# Reading an Antibody Interface, Mutation by Mutation

Our target today is the polymerase beta nucleotidyltransferase domain-containing protein from Gammaproteobacteria.

Target sequence: MIVLEVEYLNQVRSILRDWVPNCEVWAFGSRVHQRGLKPFSDLDLVFITEQPLDEAYCGMIKEAFSESDLPIRVDIADWSLLSDSFRELILKEHERIQ

Starting antibody, heavy and light variable domains: VH: QVQLQETGGGLVQPGGSMKISCVTSGFTFSKYRMSWVRQSPGKGLEWVAEIKKKKTSYTTYYAPSVKGRFTVSRDDSQNMVYLQMNNLRAEDTGIYYCAQTHLGPRYLAYWGQGTTVTVSS VL: DIVLTQTPLTLPVSPGQRATISCRASQSHNEFYPRLMNWYQQKPGQPPKLLVHAASKLASGVPARFSGSGSGTDFTLTIHPVEPEDFATYYCQQSGPYTLTFGGGTKLEIK

In silico complex, binder last:
Amino acid sequence: MIVLEVEYLNQVRSILRDWVPNCEVWAFGSRVHQRGLKPFSDLDLVFITEQPLDEAYCGMIKEAFSESDLPIRVDIADWSLLSDSFRELILKEHERIQ
Amino acid sequence: QVQLQETGGGLVQPGGSMKISCVTSGFTFSKYRMSWVRQSPGKGLEWVAEIKKKKTSYTTYYAPSVKGRFTVSRDDSQNMVYLQMNNLRAEDTGIYYCAQTHLGPRYLAYWGQGTTVTVSS
Amino acid sequence: DIVLTQTPLTLPVSPGQRATISCRASQSHNEFYPRLMNWYQQKPGQPPKLLVHAASKLASGVPARFSGSGSGTDFTLTIHPVEPEDFATYYCQQSGPYTLTFGGGTKLEIK
Repeated sequence: MIVLEVEYLNQVRSILRDWVPNCEVWAFGSRVHQRGLKPFSDLDLVFITEQPLDEAYCGMIKEAFSESDLPIRVDIADWSLLSDSFRELILKEHERIQ
Repeated sequence: QVQLQETGGGLVQPGGSMKISCVTSGFTFSKYRMSWVRQSPGKGLEWVAEIKKKKTSYTTYYAPSVKGRFTVSRDDSQNMVYLQMNNLRAEDTGIYYCAQTHLGPRYLAYWGQGTTVTVSS
Repeated sequence: DIVLTQTPLTLPVSPGQRATISCRASQSHNEFYPRLMNWYQQKPGQPPKLLVHAASKLASGVPARFSGSGSGTDFTLTIHPVEPEDFATYYCQQSGPYTLTFGGGTKLEIK
């Protein structure tokens, strides 16, 4: 369960569909495990990649989120760039968004 | 209804300067990026410049052909976007459109009617 | 920069027929996601009008007879059936990280 208003979750899904329609994306962090969750906590996303995404393209996606009407920040991680220990933490507690 | 209207075009000599404007209505201007695009028979449609919104610090981008010569700016209180054009060349001749720029990916959702800039001696 | 090549340059069709317009992106050093393609219609004396963004999403008020598709470097705009008001020039447009580039246009003409 991702703890976020449905309207905002739909906006997130719309942005992801526009920019990375064929990429599996998971939510993790406090909006999933709910420990330390605050009203304006970031939404943490990880793109489930086998090779790193183009950095310039990732920058465009981050700008799309920052320019949106979302009341919270959206943080994007690239699975292929994560440490094994961080991947293990995400595997324990995540929710597929796309 | 979304409306965009460019003004300020005309005849200018090579090396000269001109400022063109675009007034907008029918949408929340401050929520959108704005772009300038020009059109000529020889080059077709050519994107010229983009200005981001307040949320992203009004950062600007320029086509290589105009960088250093053109400056895009905006006034959110008047719903206006501007293009200052300096050191004009014959190849800058064309119809200049302003456009409301959307992310998803970047596309030009609504366009003005255009203003003609002619650079000729 | 990415060069967009539209084919054909001129497409004669009769009302009621299917029109297919192609846009091919050059394969540059950067192979970005293929869904960066937008399409515009322009009639004489008018500005361009958005038809399709993100390769296949119809803009508001655009009739369902228009459809966009494609991936990689190859994208198409299809009009079926062609109506008399559809005779115009069509442009594809791609968005990179900083610059926007347009195709050269395809003129849809009455046969």

The structures and the effects of the mutations alike are calculated, the effects from scores of the interface; nothing here is measured in an experiment. Residues are numbered straight along each chain as shown, not by an antibody scheme.

## The CDR-H3 tip and the CDR-L1 loop

In the first round, heavy-chain Arg106→Lys in CDR-H3 comes with light-chain Arg35→Ser in CDR-L1. The pair is predicted to bind about as tightly as the parent sequence, which stays as it is. Heavy-chain Arg106 only grazes target Trp19 and Met60, and Lys106 has no lasting contact. Light-chain Arg35 rests against target Pro21, and Ser35 lets go of it. Elsewhere, light-chain Phe32 reaches target Thr49 and heavy-chain Lys55 reaches Ser66, which may offset the loss.

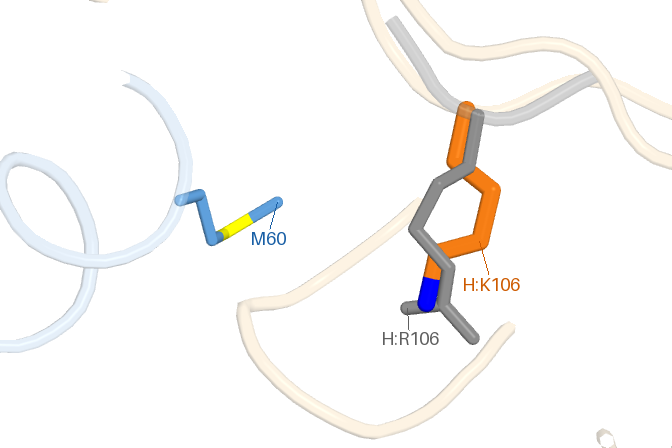
Heavy-chain Arg106→Lys near target Met60, with the old side chain gray, the new one orange and the target blue. Throughout, dashed lines are the polar contacts of just the one model drawn; some don't hold up in repeat predictions, and the text doesn't count them.

Next come heavy-chain Gly104→Leu in CDR-H3 and, in CDR-L1, light-chain Tyr33→Phe and Leu36→Ser. Again the computed binding is about even, and the parent sequence is kept. Leu104 settles against target Ile15 and Trp19, where Gly104 had little to offer. Light-chain Phe33 keeps target Tyr57 and adds Trp19 and Met60, but gives up Leu53. Ser36 loses the contact Leu36 made with Tyr57. My inference is that the new nonpolar contacts roughly pay for the lost ones.

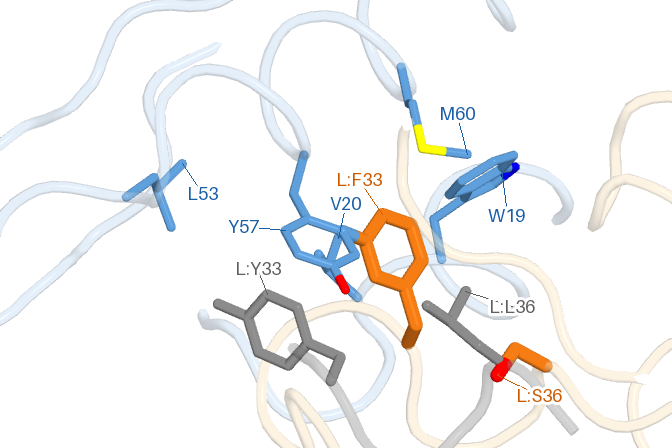
Light-chain Tyr33→Phe and Leu36→Ser, with target Trp19, Val20, Leu53, Tyr57 and Met60.

## CDR-H2 and the light-chain loops

This round combines heavy-chain Thr56→Leu in CDR-H2 with light-chain Leu36→Pro in CDR-L1 and Lys57→Asn in CDR-L2. The trio is computed to be neither favorable nor unfavorable, so the parent sequence carries on. Thr56 hydrogen-bonds to target Glu67; Leu56 cannot, but lies against both Glu63 and Glu67. Light-chain Pro36 has only slight contacts. Lys57 pairs with target Asp18 but sits near Arg17, a like charge; Asn57 hydrogen-bonds to Arg17 instead. That exchange may explain why losing a charge costs so little here.

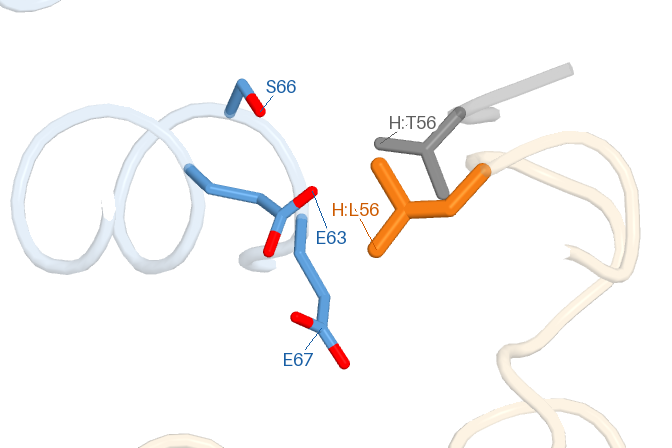
Heavy-chain Thr56→Leu beside target Glu63, Ser66 and Glu67.

Now two light-chain mutations: Phe32→Tyr in CDR-L1 and Pro97→Arg in CDR-L3. Together they are predicted to bind more tightly, and they become the new parent sequence. Phe32 touches target Tyr57. Tyr32 lies instead against Cys23, Thr49 and Leu53, its side chain hydrogen-bonds to the backbone of Glu50, and its backbone bonds to that of Asn22. Arg97 merely brushes Met60, losing Pro97's contact with Ala56. On the heavy chain, Lys55 gains a salt bridge with target Asp69, and Tyr61 a hydrogen bond to Glu63. The aromatic ring's broader contact may help, but the two mutations are not separated.

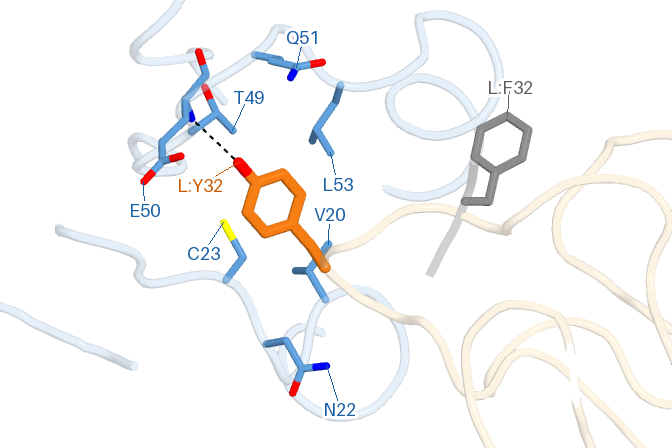
Light-chain Phe32→Tyr, the old binder laid onto the new pose, with target Val20, Asn22, Cys23, Thr49, Glu50, Gln51 and Leu53.

Heavy-chain Lys53→Glu in CDR-H2 is tried with light-chain Pro34→Asp in CDR-L1. This pair is predicted to bind far more weakly, so the parent sequence holds. In it, Lys53 lies along target Glu67 and hydrogen-bonds to that residue's backbone, while light-chain Pro34 touches Asn22. The mutant's placement is too uncertain to read new contacts. Still, a glutamate facing Glu67 puts two negative charges together, a likely source of repulsion.

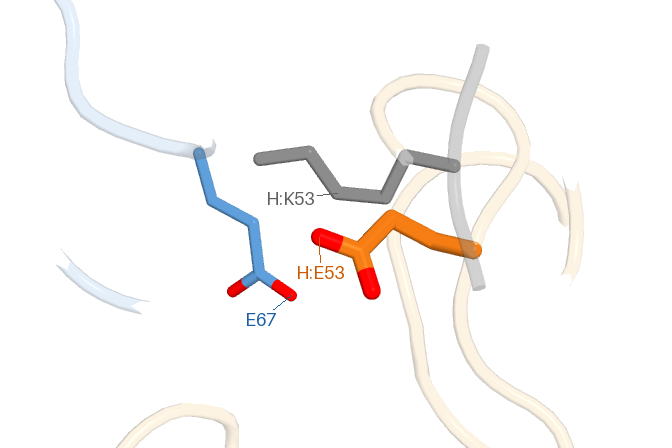
Heavy-chain Lys53→Glu beside target Glu67.

## CDR-H3 opposite Asp18 and Trp19

Three mutations arrive together: heavy-chain Leu103→Asn and Gly104→Arg in CDR-H3, and light-chain Tyr32→Phe in CDR-L1. The set is computed to be favorable and becomes the parent sequence. Leu103 sits against target Trp19 and Ala64; Asn103 keeps Trp19 and adds a hydrogen bond to Glu67. Gly104 has almost nothing to reach with, whereas Arg104 forms a salt bridge with Asp18. Light-chain Phe32 gives up the hydrogen bonds to Asn22 and Glu50 yet stays against Asn22, Cys23, Thr49 and Leu53. The new charge pairing plausibly contributes, though no mutation is tested alone.

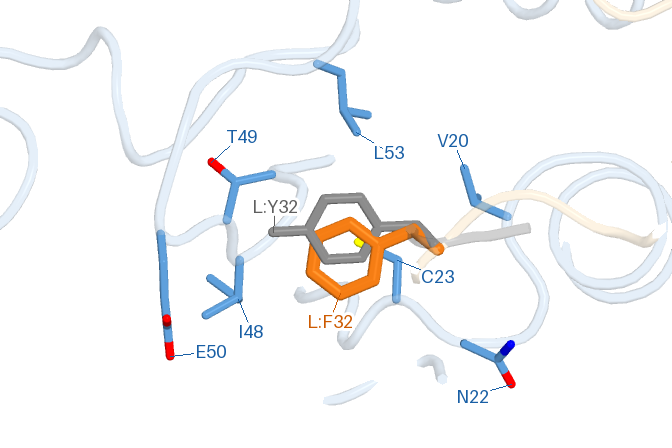
Light-chain Tyr32→Phe with target Val20, Asn22, Cys23, Ile48, Thr49, Glu50 and Leu53.

Staying with the light chain, we take Pro34→Glu in CDR-L1 and Leu100→Val in CDR-L3. Predicted binding falls a long way, and the parent sequence remains. Yet neither position has a steady contact with the target, before or after. Elsewhere, heavy-chain Lys55 loses its salt bridge with target Asp69 and light-chain Tyr98 loses Met60, while heavy-chain Arg104 gains a hydrogen bond to Ser14. These mixed changes do not explain so large a drop.

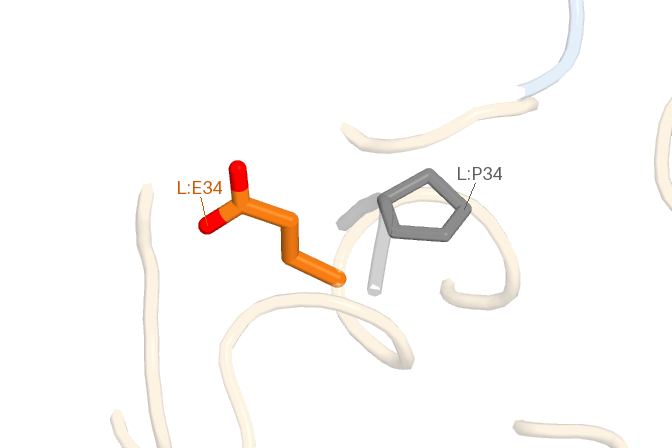
Light-chain Pro34→Glu, the old binder laid onto the new pose, with no target residue close enough to be drawn.

Heavy-chain Arg104→Met goes in with light-chain Phe32→Val and Leu36→Ile. The combination is computed to be strongly unfavorable, and is dropped. The binder shifts on the target. Met104 gathers contacts with target Trp19, Met60, Glu63 and Ala64, but the salt bridge between Arg104 and Asp18 is gone. Light-chain Val32 loses every steady contact Phe32 had, and Ile36 trades Tyr57 for Met60. Perhaps methionine's nonpolar contacts cannot stand in for a charge pair, but the other mutations may matter as much.

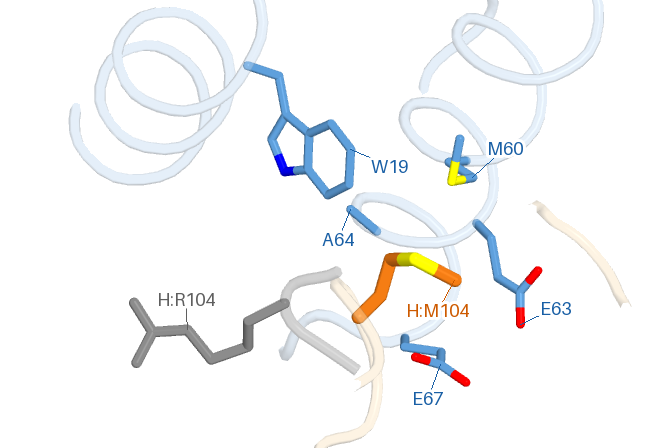
Heavy-chain Arg104→Met, the old binder laid onto the new pose, with target Trp19, Met60, Glu63, Ala64 and Glu67.

## The acidic helix under CDR-H1 and CDR-H2

Here heavy-chain Arg33→Phe in CDR-H1 and Lys52→His in CDR-H2 join light-chain Arg97→Leu in CDR-L3. Far weaker binding is predicted, and the parent sequence is unchanged. There, Arg33 bridges target Glu63 and Glu67, Lys52 pairs with Glu63, and light-chain Arg97 only skims Met60. No reliable pose emerges for the mutant, so its contacts stay unknown. Phenylalanine cannot supply Arg33's positive charge, which is probably part of the cost.

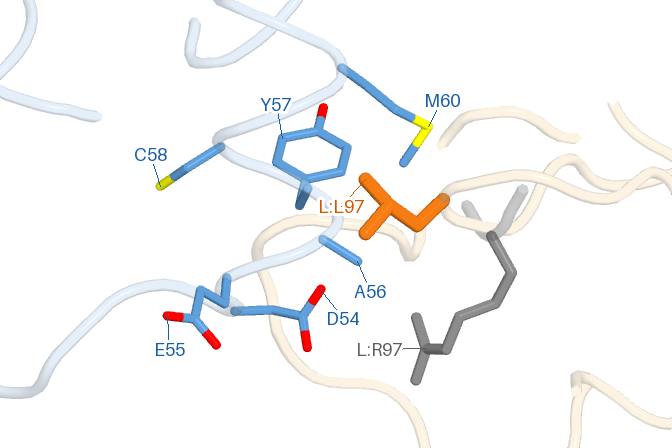
Light-chain Arg97→Leu, laid onto the earlier design's pose, with target Asp54, Glu55, Ala56, Tyr57, Cys58 and Met60.

The same arginine changes again, as heavy-chain Arg33→Asp, alongside heavy-chain Asn103→Asp and light-chain Tyr98→Leu. This trio too is predicted to bind far more weakly, leaving the parent sequence in place. Arg33 and Asn103 both engage target Glu67 in the parent, and light-chain Tyr98 rests on Ala56 and Met60. The mutant complex cannot be placed with confidence. Two new aspartates near an acidic helix would be expected to repel it, whatever Leu98 adds or costs.

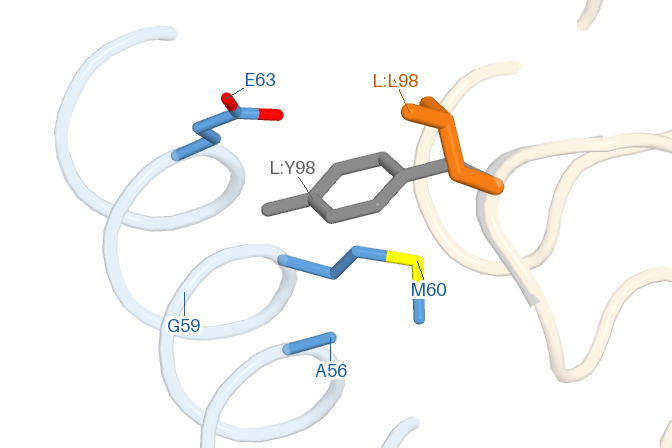
Light-chain Tyr98→Leu, laid onto the earlier design's pose, with target Ala56, Gly59, Met60 and Glu63.

## Back to the H3 tip and the L1 loop

Heavy-chain Arg104→Tyr is paired with light-chain Tyr33→Gly. The result is computed to be heavily unfavorable, and the parent sequence continues. Tyr104 does find partners: it touches target Ile15 and Ala64 and hydrogen-bonds to Asp18 and Trp19. Light-chain Gly33 drops Tyr57, though its backbone bonds to that of Asp18. The pose moves, and heavy-chain Lys53 and Lys55 come away from Glu67. Tyrosine offers Asp18 no positive charge, which may be one reason.

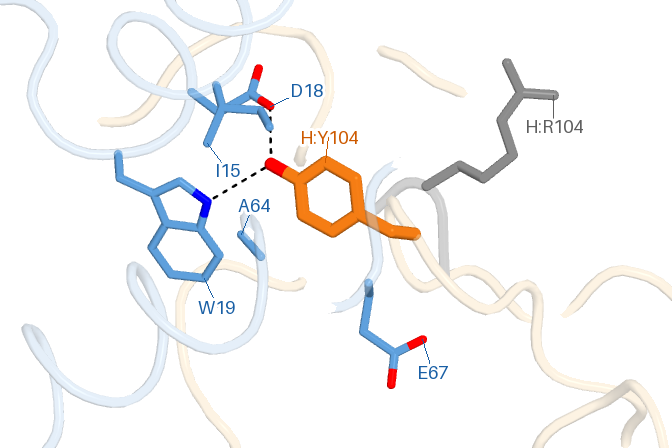
Heavy-chain Arg104→Tyr, the old binder laid onto the new pose, with target Ile15, Asp18, Trp19, Ala64 and Glu67.

Another round brings heavy-chain Lys53→Tyr with light-chain Glu31→Asp and Tyr33→His. Much weaker binding is predicted, and the trio is set aside. In the parent sequence, Lys53 lies on target Glu67, light-chain Glu31 hydrogen-bonds to Asn22 through its backbone, and Tyr33 touches Tyr57. The model of the mutant is too unsure to show what replaces them. Losing a positive charge beside Glu67 probably hurts, but the light-chain share is unresolved.

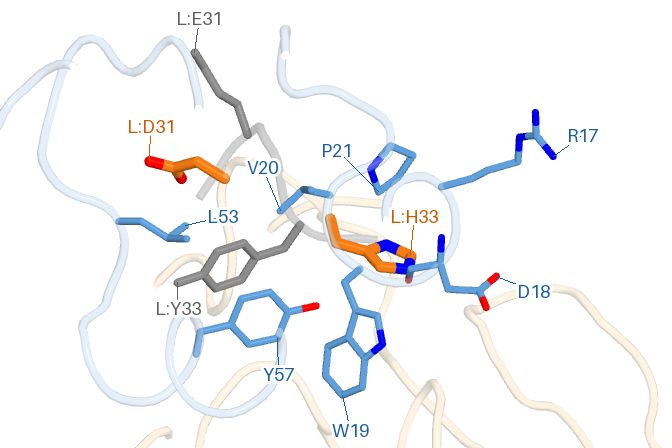
Light-chain Tyr33→His and Glu31→Asp, with target Arg17, Asp18, Trp19, Val20, Pro21, Leu53 and Tyr57.

We turn to heavy-chain Pro105→Glu in CDR-H3 and light-chain Gly96→Leu in CDR-L3. As a pair they are computed to be very unfavorable, so the parent sequence stands. Pro105 sits against target Asp18 and Trp19; light-chain Gly96 lies lightly by Tyr57 and Met60. Once more the mutant has no dependable placement. A glutamate next to Asp18 likely meets repulsion, and the effect of Leu96 cannot be told apart.

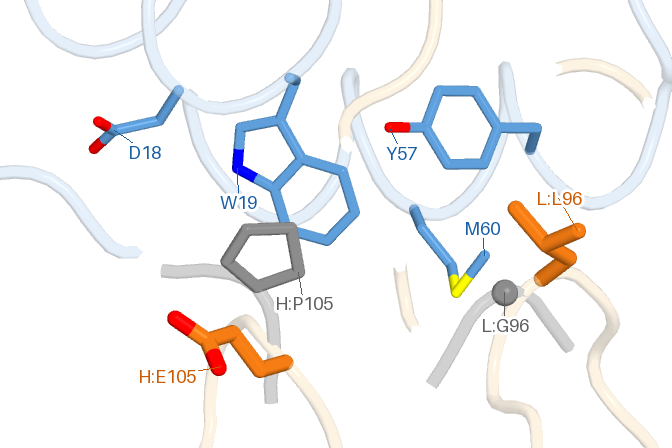
Light-chain Gly96→Leu and heavy-chain Pro105→Glu, with target Asp18, Trp19, Tyr57 and Met60.

Heavy-chain Asn103→Ser now accompanies light-chain Tyr33→Leu and Pro34→Glu. The three are predicted to bind far more weakly, and none is kept. Ser103 still hydrogen-bonds to target Glu67 but loses Trp19, perhaps because serine is smaller. Light-chain Leu33 no longer holds Tyr57, although Phe32 now reaches it. Glu34 has no steady contact, just like Pro34.

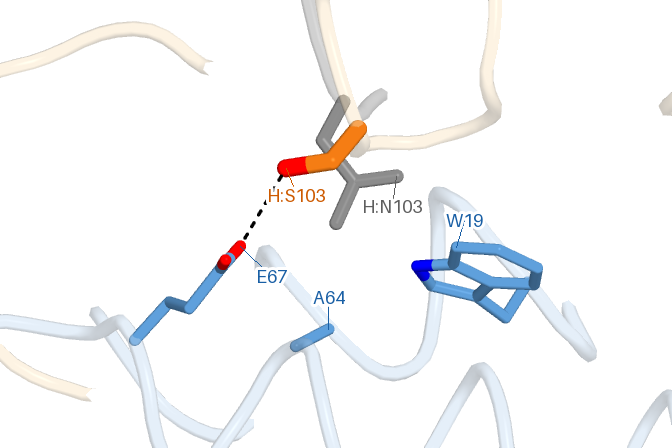
Heavy-chain Asn103→Ser with target Trp19, Ala64 and Glu67.

## Positive charges and their partners

Two heavy-chain arginines change at once: Arg33→Lys and Arg104→His. Computed binding is far weaker, so both arginines stay. Lys33 keeps its salt bridge with target Glu67 but loses the one with Glu63. His104 touches Ile15 and no longer pairs with Asp18, in keeping with histidine being mostly uncharged at neutral pH. Heavy-chain Lys55 also loses its salt bridge with Asp69.

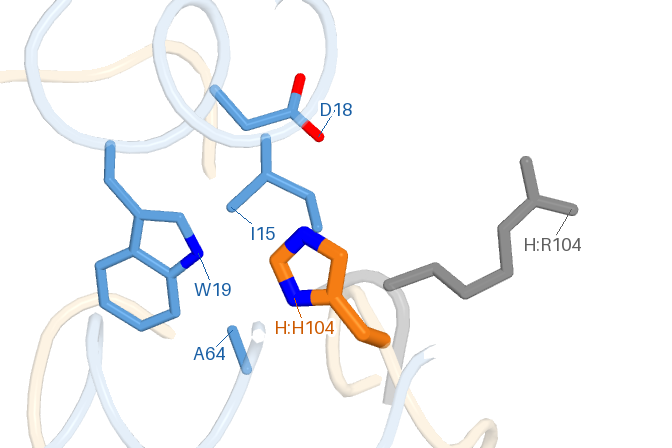
Heavy-chain Arg104→His, the old binder laid onto the new pose, with target Ile15, Asp18, Trp19 and Ala64.

Heavy-chain Lys55→Arg is joined by heavy-chain Asn103→Val and light-chain Tyr98→His. The group is predicted to bind far more weakly, and the parent sequence survives. Arg55 stays by target Glu67 and the backbone of Ser68, but its salt bridge with Asp69 disappears. Val103's side chain cannot hydrogen-bond to Glu67 as Asn103 does, a possible part of the loss; only its backbone bonds to Trp19. Light-chain His98 keeps Met60 and gives up Ala56.

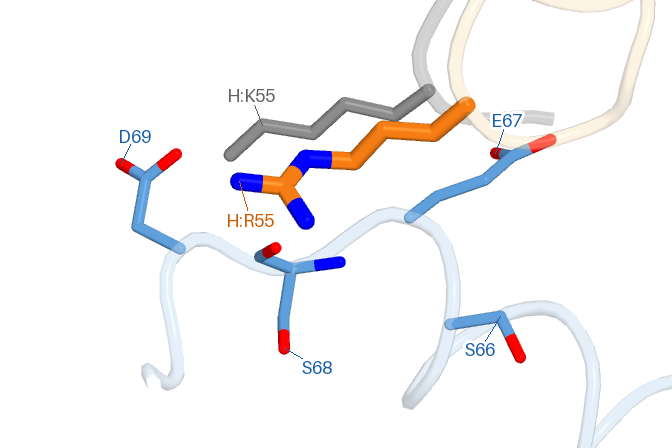
Heavy-chain Lys55→Arg with target Ser66, Glu67, Ser68 and Asp69.

## Asn103 and its neighbors

Heavy-chain Asn103→Ser returns, with heavy-chain Arg106→Ile and light-chain Phe32→Tyr. This mix is computed to be unfavorable, though less severely than the last, and it is not adopted. Ser103 has only faint contact with target Trp19 and Glu67, again consistent with a shorter side chain. Ile106 remains marginal. Light-chain Tyr32 regains the hydrogen bond to the backbone of Glu50, and Arg97 gains a salt bridge with Asp54, yet the balance is negative.

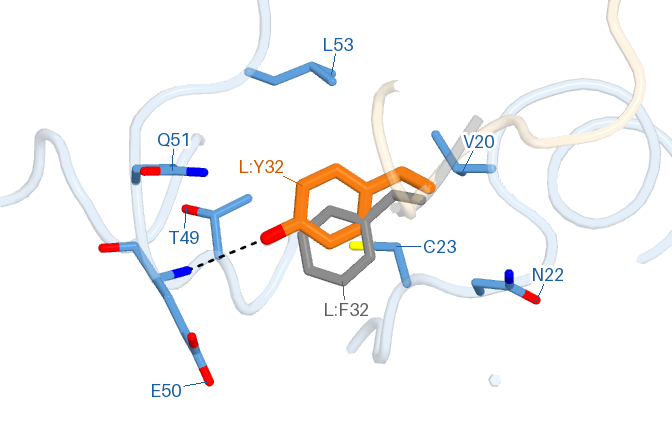
Light-chain Phe32→Tyr with target Val20, Asn22, Cys23, Thr49, Glu50, Gln51 and Leu53.

Heavy-chain Asn103→Leu is taken with light-chain Asn30→Gln in CDR-L1. The pair is predicted to bind more weakly, and the parent sequence is retained. Leu103 rests on target Glu67 and its backbone bonds to Trp19, but its nonpolar side chain cannot replace asparagine's hydrogen bond to Glu67, which may matter. Light-chain Asn30 has only a glancing contact with Leu53, and Gln30 has none that lasts.

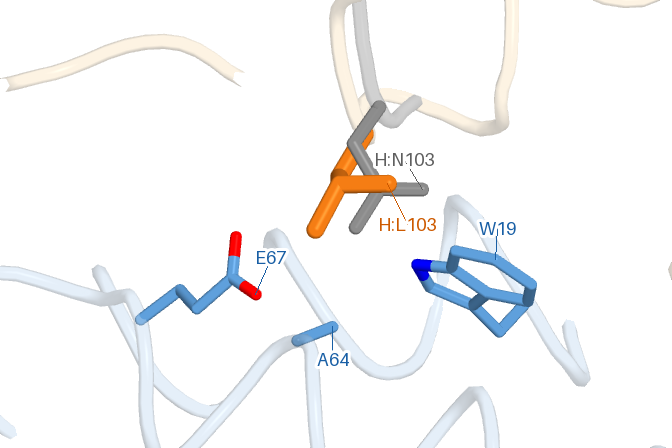
Heavy-chain Asn103→Leu with target Trp19, Ala64 and Glu67.

## What this target wants from a binder

The best design overall is the parent sequence we end with, carrying heavy-chain Asn103 and Arg104 and light-chain Arg97, with light-chain Phe32 as at the start. It is predicted to bind far more tightly than the starting antibody, with moderate confidence in its interface.

Final sequence: VH: QVQLQETGGGLVQPGGSMKISCVTSGFTFSKYRMSWVRQSPGKGLEWVAEIKKKKTSYTTYYAPSVKGRFTVSRDDSQNMVYLQMNNLRAEDTGIYYCAQTHNRPRYLAYWGQGTTVTVSS VL: DIVLTQTPLTLPVSPGQRATISCRASQSHNEFYPRLMNWYQQKPGQPPKLLVHAASKLASGVPARFSGSGSGTDFTLTIHPVEPEDFATYYCQQSGRYTLTFGGGTKLEIK

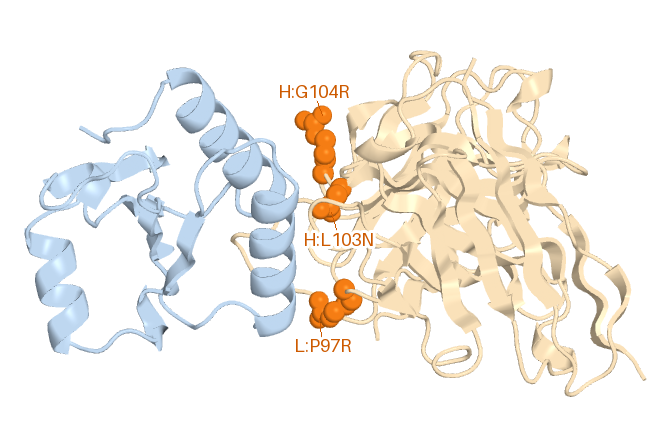
The whole final complex, target pale blue and binder pale orange, with side chains that differ from the start as orange spheres.

The predictions favor positive charge facing the target's acidic helix. Heavy-chain Arg33, Lys52, Lys53 and Lys55 meet Glu63, Glu67 and Asp69, and every round that changes one of them is far weaker. Even Lys33 and Arg55, which keep the charge, belong to losing sets, so length and shape may matter too.

At the H3 tip, they favor Arg104 for Asp18 and Asn103 for Trp19 and Glu67. Met, Tyr and His at 104, and Asp, Ser, Val and Leu at 103, all appear in weaker combinations. Pro105 looks worth keeping beside Asp18 and Trp19.

On the light chain, an aromatic residue at 32 suits the pocket around Cys23, Thr49 and Leu53; Phe against Tyr is unsettled. Tyr33 and Tyr98 also look best left aromatic. Heavy-chain position 106 and light-chain position 35 seem more forgiving.

What the predictions disfavor most clearly is new acid: Asp or Glu at heavy-chain 33, 53, 103 or 105, or at light-chain 34, always comes with a large loss. Since nearly all these mutations travel in company, treat each single-residue lesson as a strong hint, not a proof.